Shaping a nanobody against a Chlorobiales gamma-glutamylcyclotransferase family protein

The target was a gamma-glutamylcyclotransferase family protein from Chlorobiales, possibly a single domain of it, and the binder was a 120-residue nanobody. Every structure and binding outcome here is a computed prediction, with no measurement behind it. Residues are numbered sequentially along each chain, without an antibody numbering scheme.

Target sequence: MMEKKSHLVFVYGTLMHGYHNHVLLEDAVFLGEAETVEKYRLTYTFFPMLTEPPEVHVKGELYQVDDEALANLDILEDIPHLYQRKKIPIQINQEKHLAWVYVYTTGEGLYEIPTGNYRDVRPRNFS

Starting design: QVQLQESGGGLVQAGGSLRLSCAASGSIRSIYQAGWYRQAPGKQRELVAAIREGVPGQYANSVKGRFTISRDNAANTVYLQMNSLKPEDTAVYYCNVVIRYGRFYRRHYWGQGTQVTVSS

Folding the sequences together gives this model.
Amino acid sequence: MMEKKSHLVFVYGTLMHGYHNHVLLEDAVFLGEAETVEKYRLTYTFFPMLTEPPEVHVKGELYQVDDEALANLDILEDIPHLYQRKKIPIQINQEKHLAWVYVYTTGEGLYEIPTGNYRDVRPRNFS
Amino acid sequence: QVQLQESGGGLVQAGGSLRLSCAASGSIRSIYQAGWYRQAPGKQRELVAAIREGVPGQYANSVKGRFTISRDNAANTVYLQMNSLKPEDTAVYYCNVVIRYGRFYRRHYWGQGTQVTVSS
């Protein structure tokens, strides 16, 4: 049994429970539904993109992951070409946690998510 | 390695049409997603059209009804049909291709761009 470092990761899109990339988190510890303490812009085309400027609290899920899972998430998000990983404050039940969040660096999606919750638009191809 | 070559740009009068091509070569398993971006002088690069496996093409409002993205998987080529061109469509157009490696791993590739100039 190996000792592993753990990391907090906030996900707000296709990595959430019920979406196709969630399998990368199937061994992670789900800590709960959460939202960003600060406001961000949330848009989408085929997946959601968290960017500036501040508009909404982004809703999502908080997970505890090991080093291997974090490395696999970085590969999925094509770091640093597509996303950057940044630690930001995330809130569960009024408790704040610093967590890794993938921030989109090369533009924005075609459509806004004014609620801050990707579940409200789901995959574009189902709406 | 994957290399992208855009072609089909040029000078065209307003109201005219152009068809851009983006041919992908190298070690390609499959094109999972593709998009066309454009950048006019002094402006930020913007997404114009995108297509993903199993999903209809998605378009910026400024080009809906005039532009059509499509792909030929056998040729590993992505197209942008541009009709009813306006001077405002003048820009360098860039192809972006996402190649999927395995079930979950993806890589983005960019072309060098092709100039489209629409004159009045």

In the starting design, Gln33 of CDR1 and Ala50, Arg52, Val55 and Gln58 of CDR2 gathered around Phe46, in a loop of the target. Gln58 also lay against the target's Thr45 and hydrogen-bonded to its Tyr111, while the framework's Leu47 met the target's Leu110. From CDR3, Phe104 rested on the target's helical Val23 and Leu24, Tyr105 on its helical Ile75, and His108 on its loop residue Leu82. Each trial made substitutions in the current lead, initially this design, and was compared with it.

Trial 1. Y32R in CDR1 and Y105W in CDR3 were together predicted to be damaging. Tyr32 had made no steady contact, whereas Tyr105 had leaned on the target's Ile75. The variant could not be placed on the target with confidence. The larger indole may have fitted poorly against the helix, but the arginine could also have been responsible. Neither was kept.

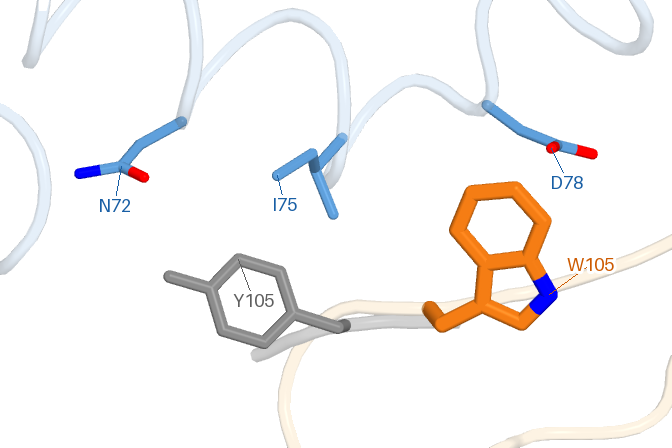
Y105W beside the target's Asn72, Ile75 and Asp78, with the old side chain gray, the new one orange and target residues blue. Here and below, any dashes link polar atoms that lie close in one sampled model; the text follows the consensus of the predictions, so the two can differ.

Trial 2. R52Q, alone in CDR2, was expected to give a stronger binder. Both arginine and glutamine packed against the target's Phe46, so the contacts do not explain the gain. A shorter, neutral side chain may simply have been easier to accommodate among the residues crowding that ring. This variant became the current lead.

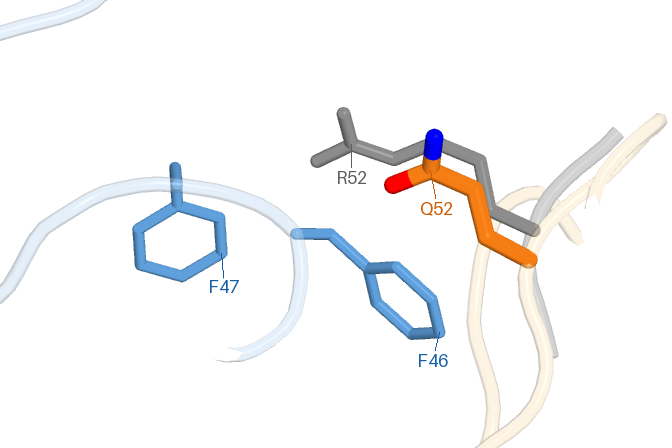
R52Q with the target's Phe46 and Phe47.

Trial 3. With Q33N and Y105H, the nanobody was less likely to bind, by the model. Its Gln33 had touched the target's Phe46 and its Tyr105 the target's Ile75, and no reliable arrangement emerged once they were replaced. Both new side chains were shorter and might have fallen short of these hydrophobic partners, though their effects could not be separated. The current lead stayed.

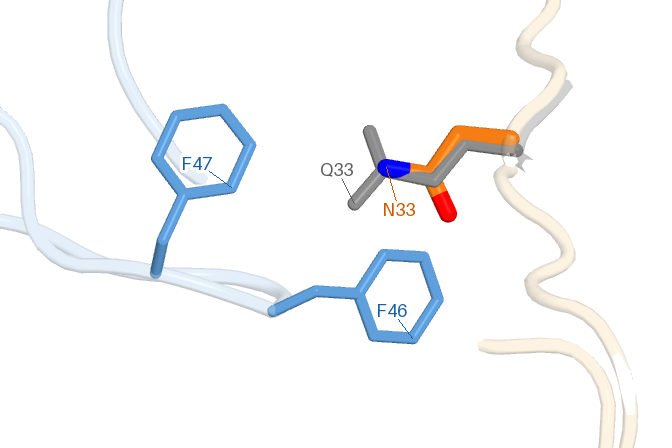
Q33N near the target's Phe46 and Phe47.

Trial 4. A50V in CDR2, combined with R103N in CDR3, was predicted to be severely damaging. Ala50 had sat against the target's Phe46, while Arg103 only grazed the target's His20 and Val23. The model found no convincing complex. Valine's extra methyl groups may have crowded the phenyl ring, but a cost from losing the arginine could not be excluded. The pair was dropped.

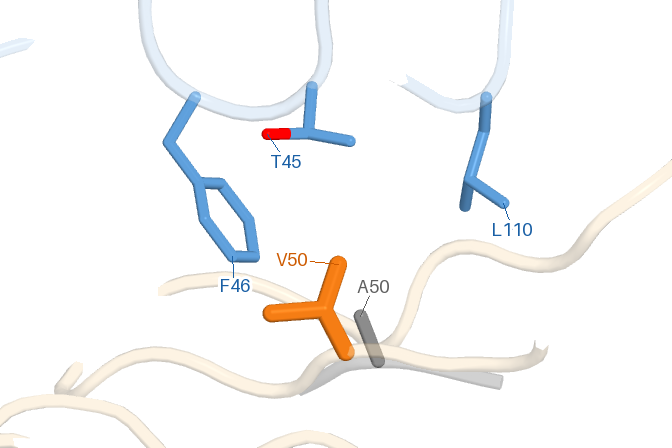
A50V among the target's Thr45, Phe46 and Leu110.

Trial 5. Y105R and H108V, both in CDR3, were predicted to be advantageous. Arg105 packed on the target's Ile75 as the tyrosine had, something arginine can do with its hydrocarbon stem. Val108 kept the histidine's contact with the target's Leu82, and added packing on His81 and a backbone hydrogen bond to Asp78. The framework's Trp110 also came to rest on the target's Thr106. A compact valine may have let CDR3 settle closer, although the gain belonged to the pair. Both were carried forward.

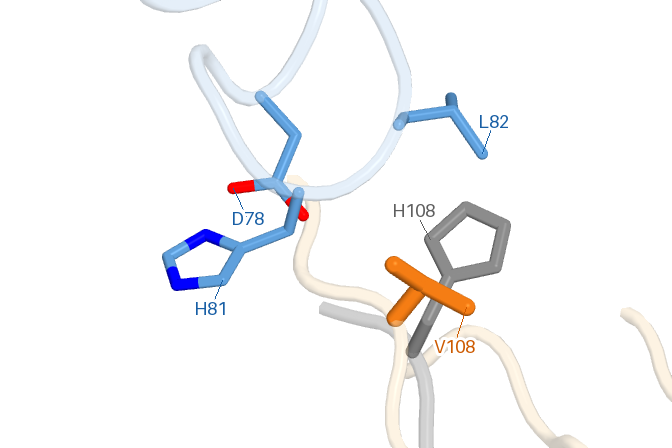
H108V with the target's Asp78, His81 and Leu82.

Trial 6. R103I and R107Y were expected to make a much weaker binder. In the current lead, Arg103 merely brushed the target's Val23, but Arg107 formed a salt bridge with its Asp78. The variant's position on the target was uncertain. Tyrosine cannot supply the charge for that bridge, which is a plausible cause, though CDR3 lost both arginines at once. Neither substitution was retained.

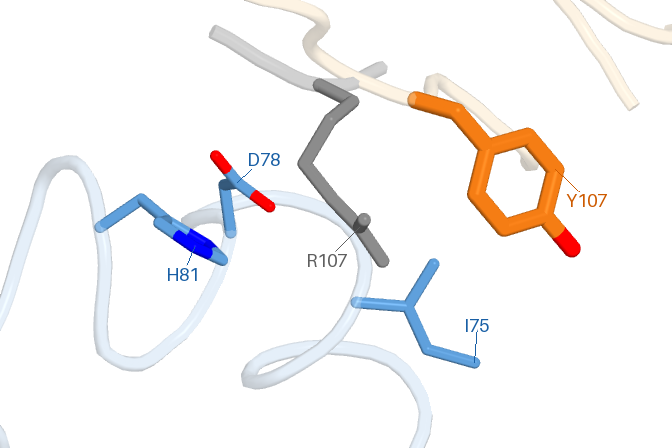
R107Y near the target's Ile75, Asp78 and His81.

Trial 7. A50P with F104E left the design far less likely to bind, by the model. The binder's Ala50 had adjoined the target's Phe46, and its Phe104 had covered the target's Val23 and Leu24. No dependable binding geometry remained. A carboxylate is a poor partner for aliphatic side chains, and proline removes a backbone hydrogen-bond donor and can distort a strand, so either could have sufficed. The current lead was unchanged.

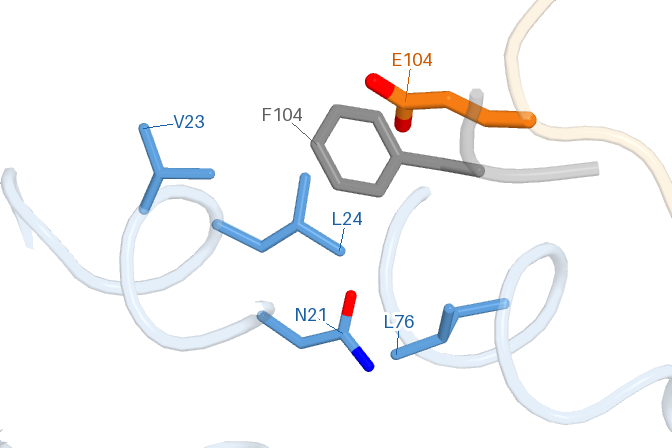
F104E, with the variant laid onto the earlier design's pose, by the target's Asn21, Val23, Leu24 and Leu76.

Trial 8. The combination of Q58E and R107T was predicted to be highly damaging. The binder's Gln58 had packed on the target's Thr45 and Phe46 and hydrogen-bonded to Tyr111, while its Arg107 had paired with the target's Asp78. The model could not settle on a complex. Glutamate keeps glutamine's shape but trades a hydrogen-bond donor for a negative charge, and threonine is too short and uncharged to imitate arginine. Either change may have mattered, and both were discarded.

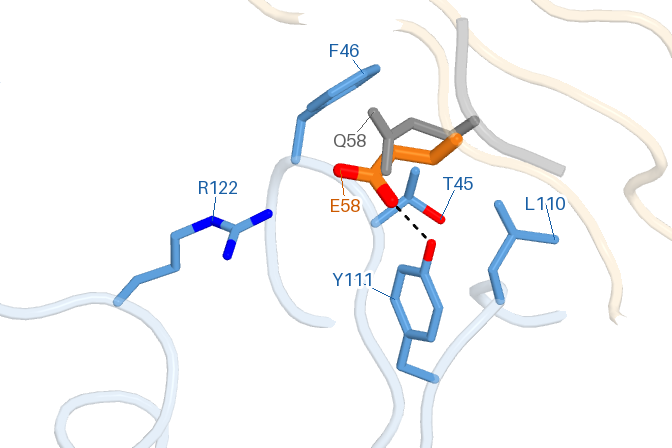
Q58E with the target's Thr45, Phe46, Leu110, Tyr111 and Arg122.

Trial 9. A much weaker binder was expected from S30N and V108R. Ser30 of CDR1 had no consistent partner, whereas Val108 lay against the target's His81 and Leu82 and made the backbone hydrogen bond to Asp78. The variant had no trustworthy placement. A long, charged arginine in that close-fitting spot seems the likelier cause, although it was not tested alone. The design was set aside.

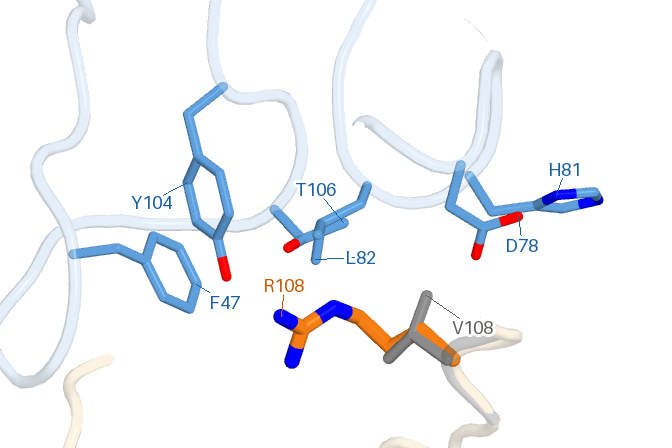
V108R, with the variant laid onto the earlier design's pose, amid the target's Phe47, Asp78, His81, Leu82, Tyr104 and Thr106.

Trial 10. F104W and R107M made binding far less likely, by the model. These CDR3 positions had supplied the packing on the target's Val23 and Leu24 and the salt bridge to its Asp78, and the variant could not be docked convincingly. Tryptophan may have been too bulky, while methionine offers much of arginine's length without its charge. Every replacement of Arg107 had fared badly, but always alongside another substitution. The current lead stood.

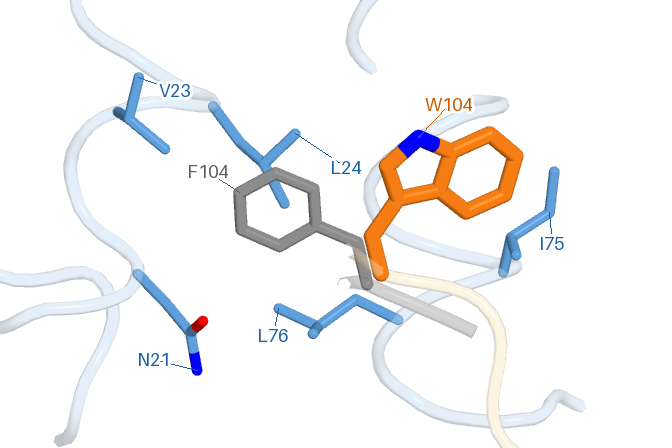
F104W beside the target's Asn21, Val23, Leu24, Ile75 and Leu76.

Trial 11. Q33I in CDR1 and V98I in CDR3 were expected to yield a stronger binder. Gln33 had contacted only the target's Phe46, but Ile33 reached Phe47 as well. Val98 had lacked a steady partner, whereas Ile98, one carbon larger, packed on the target's Phe47 and Leu82. The binder's Gln58 also added packing on the target's Tyr111. The isoleucines appeared to fill out a hydrophobic cluster joining the CDR1 and CDR3 contacts. This became the current lead.

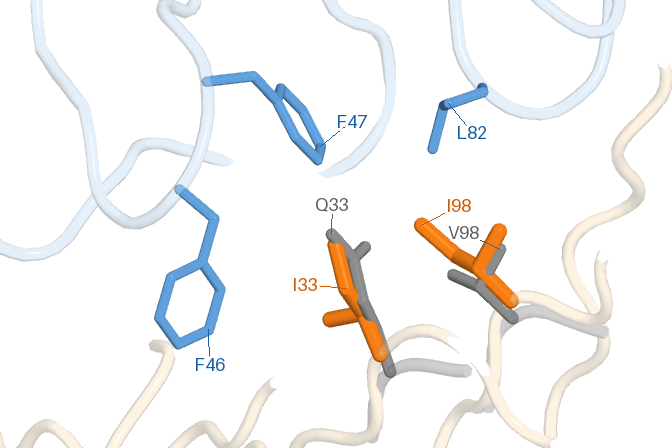
Q33I and V98I against the target's Phe46, Phe47 and Leu82.

Trial 12. I98S on its own was predicted to be damaging. Serine lost the isoleucine's packing on the target's Phe47 and Leu82 and found no lasting replacement. This isolated the position, suggesting that it needed enough nonpolar bulk to reach those residues. Ile98 was kept.

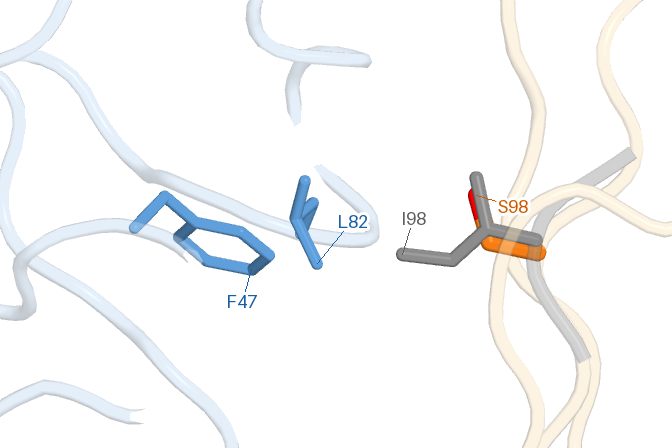
I98S near the target's Phe47 and Leu82.

Trial 13. The single substitution F104L was expected to produce a weaker binder. Leucine still touched the target's Leu24 but no longer reached Val23. Hydrophobicity alone was apparently insufficient, and the broad phenyl ring seemed better shaped to span both helical residues. Phe104 remained.

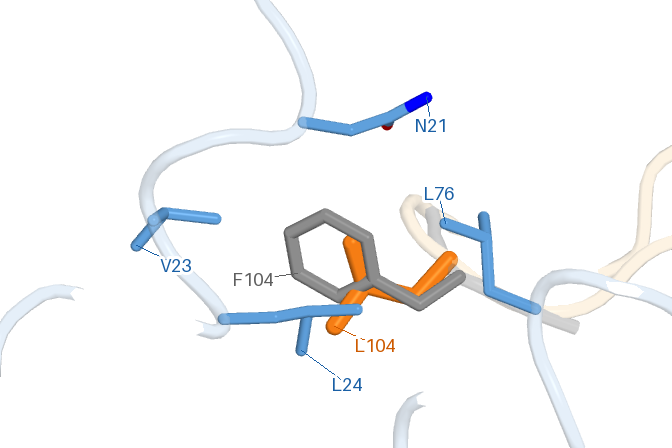
F104L with the target's Asn21, Val23, Leu24 and Leu76.

Trial 14. R106K in CDR3 was predicted to be tolerated, leaving the design about level with the current lead. Arg106 had packed on the target's Leu76, hydrogen-bonded to its backbone and formed a salt bridge with Glu77. Lysine kept only the hydrogen bond, while the binder's Phe104 picked up contact with Leu76. The salt bridge therefore seemed dispensable, at least when the positive charge and hydrogen bond remained. With no clear gain, the arginine stayed.

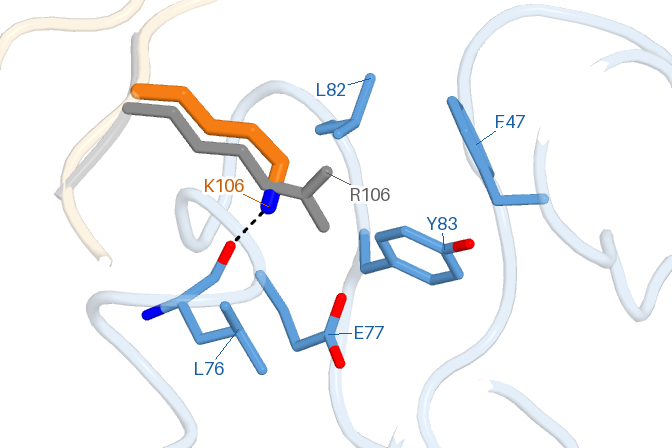
R106K among the target's Phe47, Leu76, Glu77, Leu82 and Tyr83.

Trial 15. Together, A50D and Q52K were predicted to be very damaging. Both CDR2 positions had packed on the target's Phe46, and the model gave no credible complex for the variant. Burying aspartate against a phenyl ring would be costly, and lysine restored the positive charge that R52Q had removed. Their separate costs were unknown, and neither was adopted.

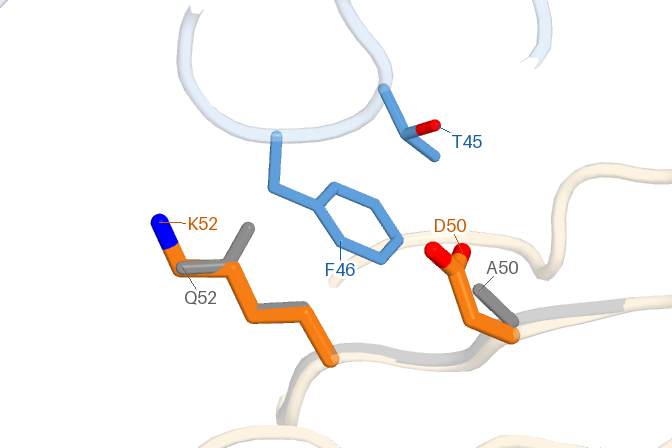
Q52K and A50D, with the variant laid onto the earlier design's pose, next to the target's Thr45 and Phe46.

Trial 16. The variant carrying Y59A and R103H was less likely to bind, by the model. Ala59 in CDR2 skimmed the target's Leu110 and Tyr111 as tyrosine had, and His103 lost arginine's faint contact with the target's His20 and Val23. Larger changes appeared elsewhere. The binder's Tyr37 gained packing on the target's Gly107 and Glu108 and a hydrogen bond to the latter's backbone. However, its Gln58 left the target's Thr45 and Phe46, and its Ile98 left Phe47. The nanobody seemed to have shifted, giving up central packing, so the current lead was retained.

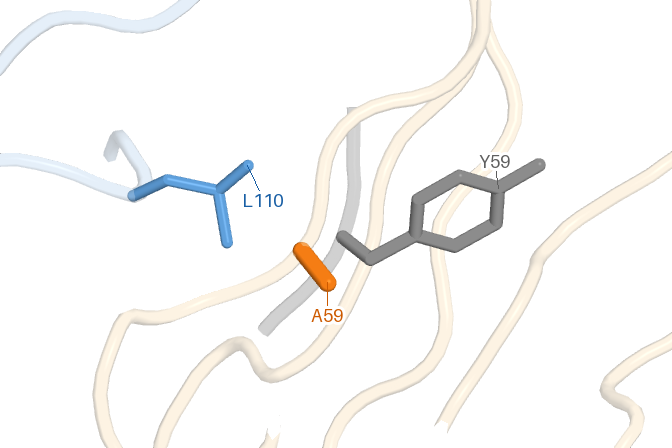
Y59A beside the target's Leu110.

Trial 17. I98M and R106Y were expected to give a weaker binder. Met98 preserved the packing on the target's Phe47 and Leu82. Tyr106 stayed against the target's Leu76 but lost both the hydrogen bond to its backbone and the salt bridge to Glu77. The binder's Phe104 gained contact with Leu76, while its Val108 lost the target's His81. Comparison with the tolerated lysine suggests that the hydrogen bond or positive charge mattered, though methionine's flexibility may also have cost something. Neither was carried forward.

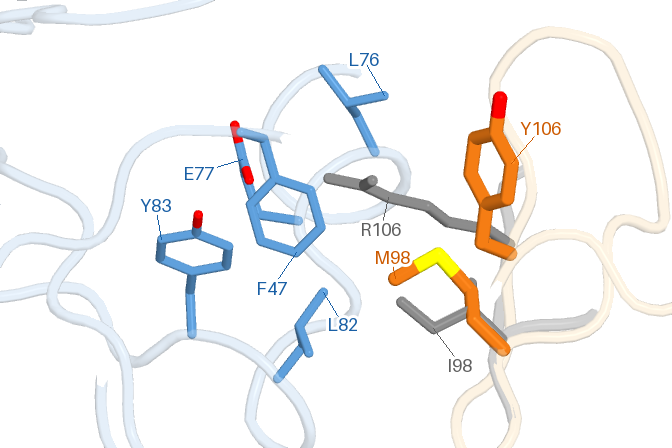
R106Y and I98M with the target's Phe47, Leu76, Glu77, Leu82 and Tyr83.

Trial 18. Pairing I33L with R106Y made the design far less likely to bind, by the model. The binder's Ile33 had spanned the target's Phe46 and Phe47, and its Arg106 had engaged Leu76 and Glu77. No secure placement was found. The same tyrosine had accompanied a smaller loss in trial 17, hinting that leucine's different branching suited the phenylalanines poorly, though I33L was not tested alone. Both were rejected.

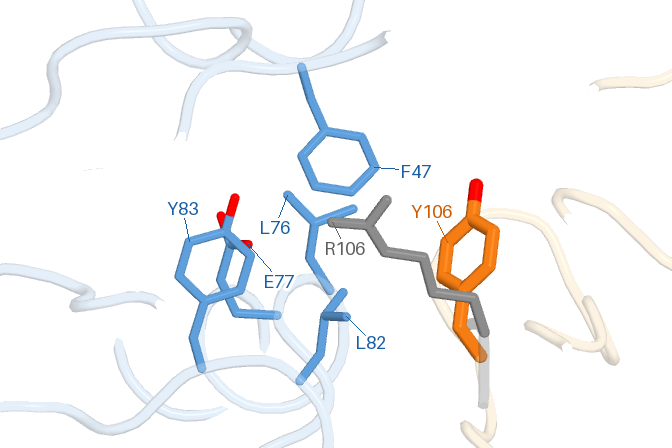
R106Y by the target's Phe47, Leu76, Glu77, Leu82 and Tyr83.

The best design overall came from trial 11 and carried Q33I, R52Q, V98I, Y105R and H108V. It was expected to be a far stronger binder than the starting design, although its interface was modelled with only moderate confidence.

Final design: QVQLQESGGGLVQAGGSLRLSCAASGSIRSIYIAGWYRQAPGKQRELVAAIQEGVPGQYANSVKGRFTISRDNAANTVYLQMNSLKPEDTAVYYCNVIIRYGRFRRRVYWGQGTQVTVSS

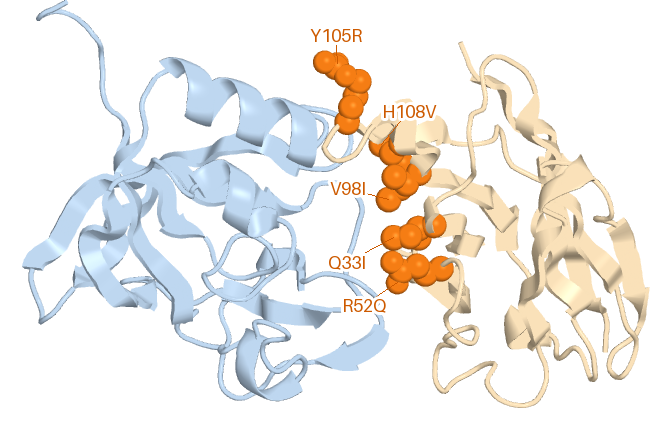
The whole final complex, with the target pale blue, the binder pale orange and the side chains that differ from the start as orange spheres.

Against this target, the predictions favor close, uncharged packing around its Phe46, Phe47 and Leu82. On the binder, that meant isoleucine at 33 and 98, a small alanine at 50, glutamine rather than arginine at 52, and a compact valine at 108. Val55 and Gln58 completed the cluster, with Gln58 also hydrogen-bonding to the target's Tyr111. Along the target's helices and the adjoining loop, the predictions favor a binder with phenylalanine at 104 over Val23 and Leu24, arginine at 105 against Ile75, arginine or lysine at 106 bonding to the Leu76 backbone, and arginine at 107 facing Asp78.

The clearest things to avoid, from single substitutions, were a small polar residue at binder position 98 and a smaller aliphatic one at 104. Paired substitutions argued more tentatively against enlarging Ala50, placing charges against the hydrophobic patches, putting a long side chain at 108, or removing the positive charge at 106 or 107. Even the lightly engaged Arg103 was never replaced in a variant that held its ground, so the predictions favor leaving it in place.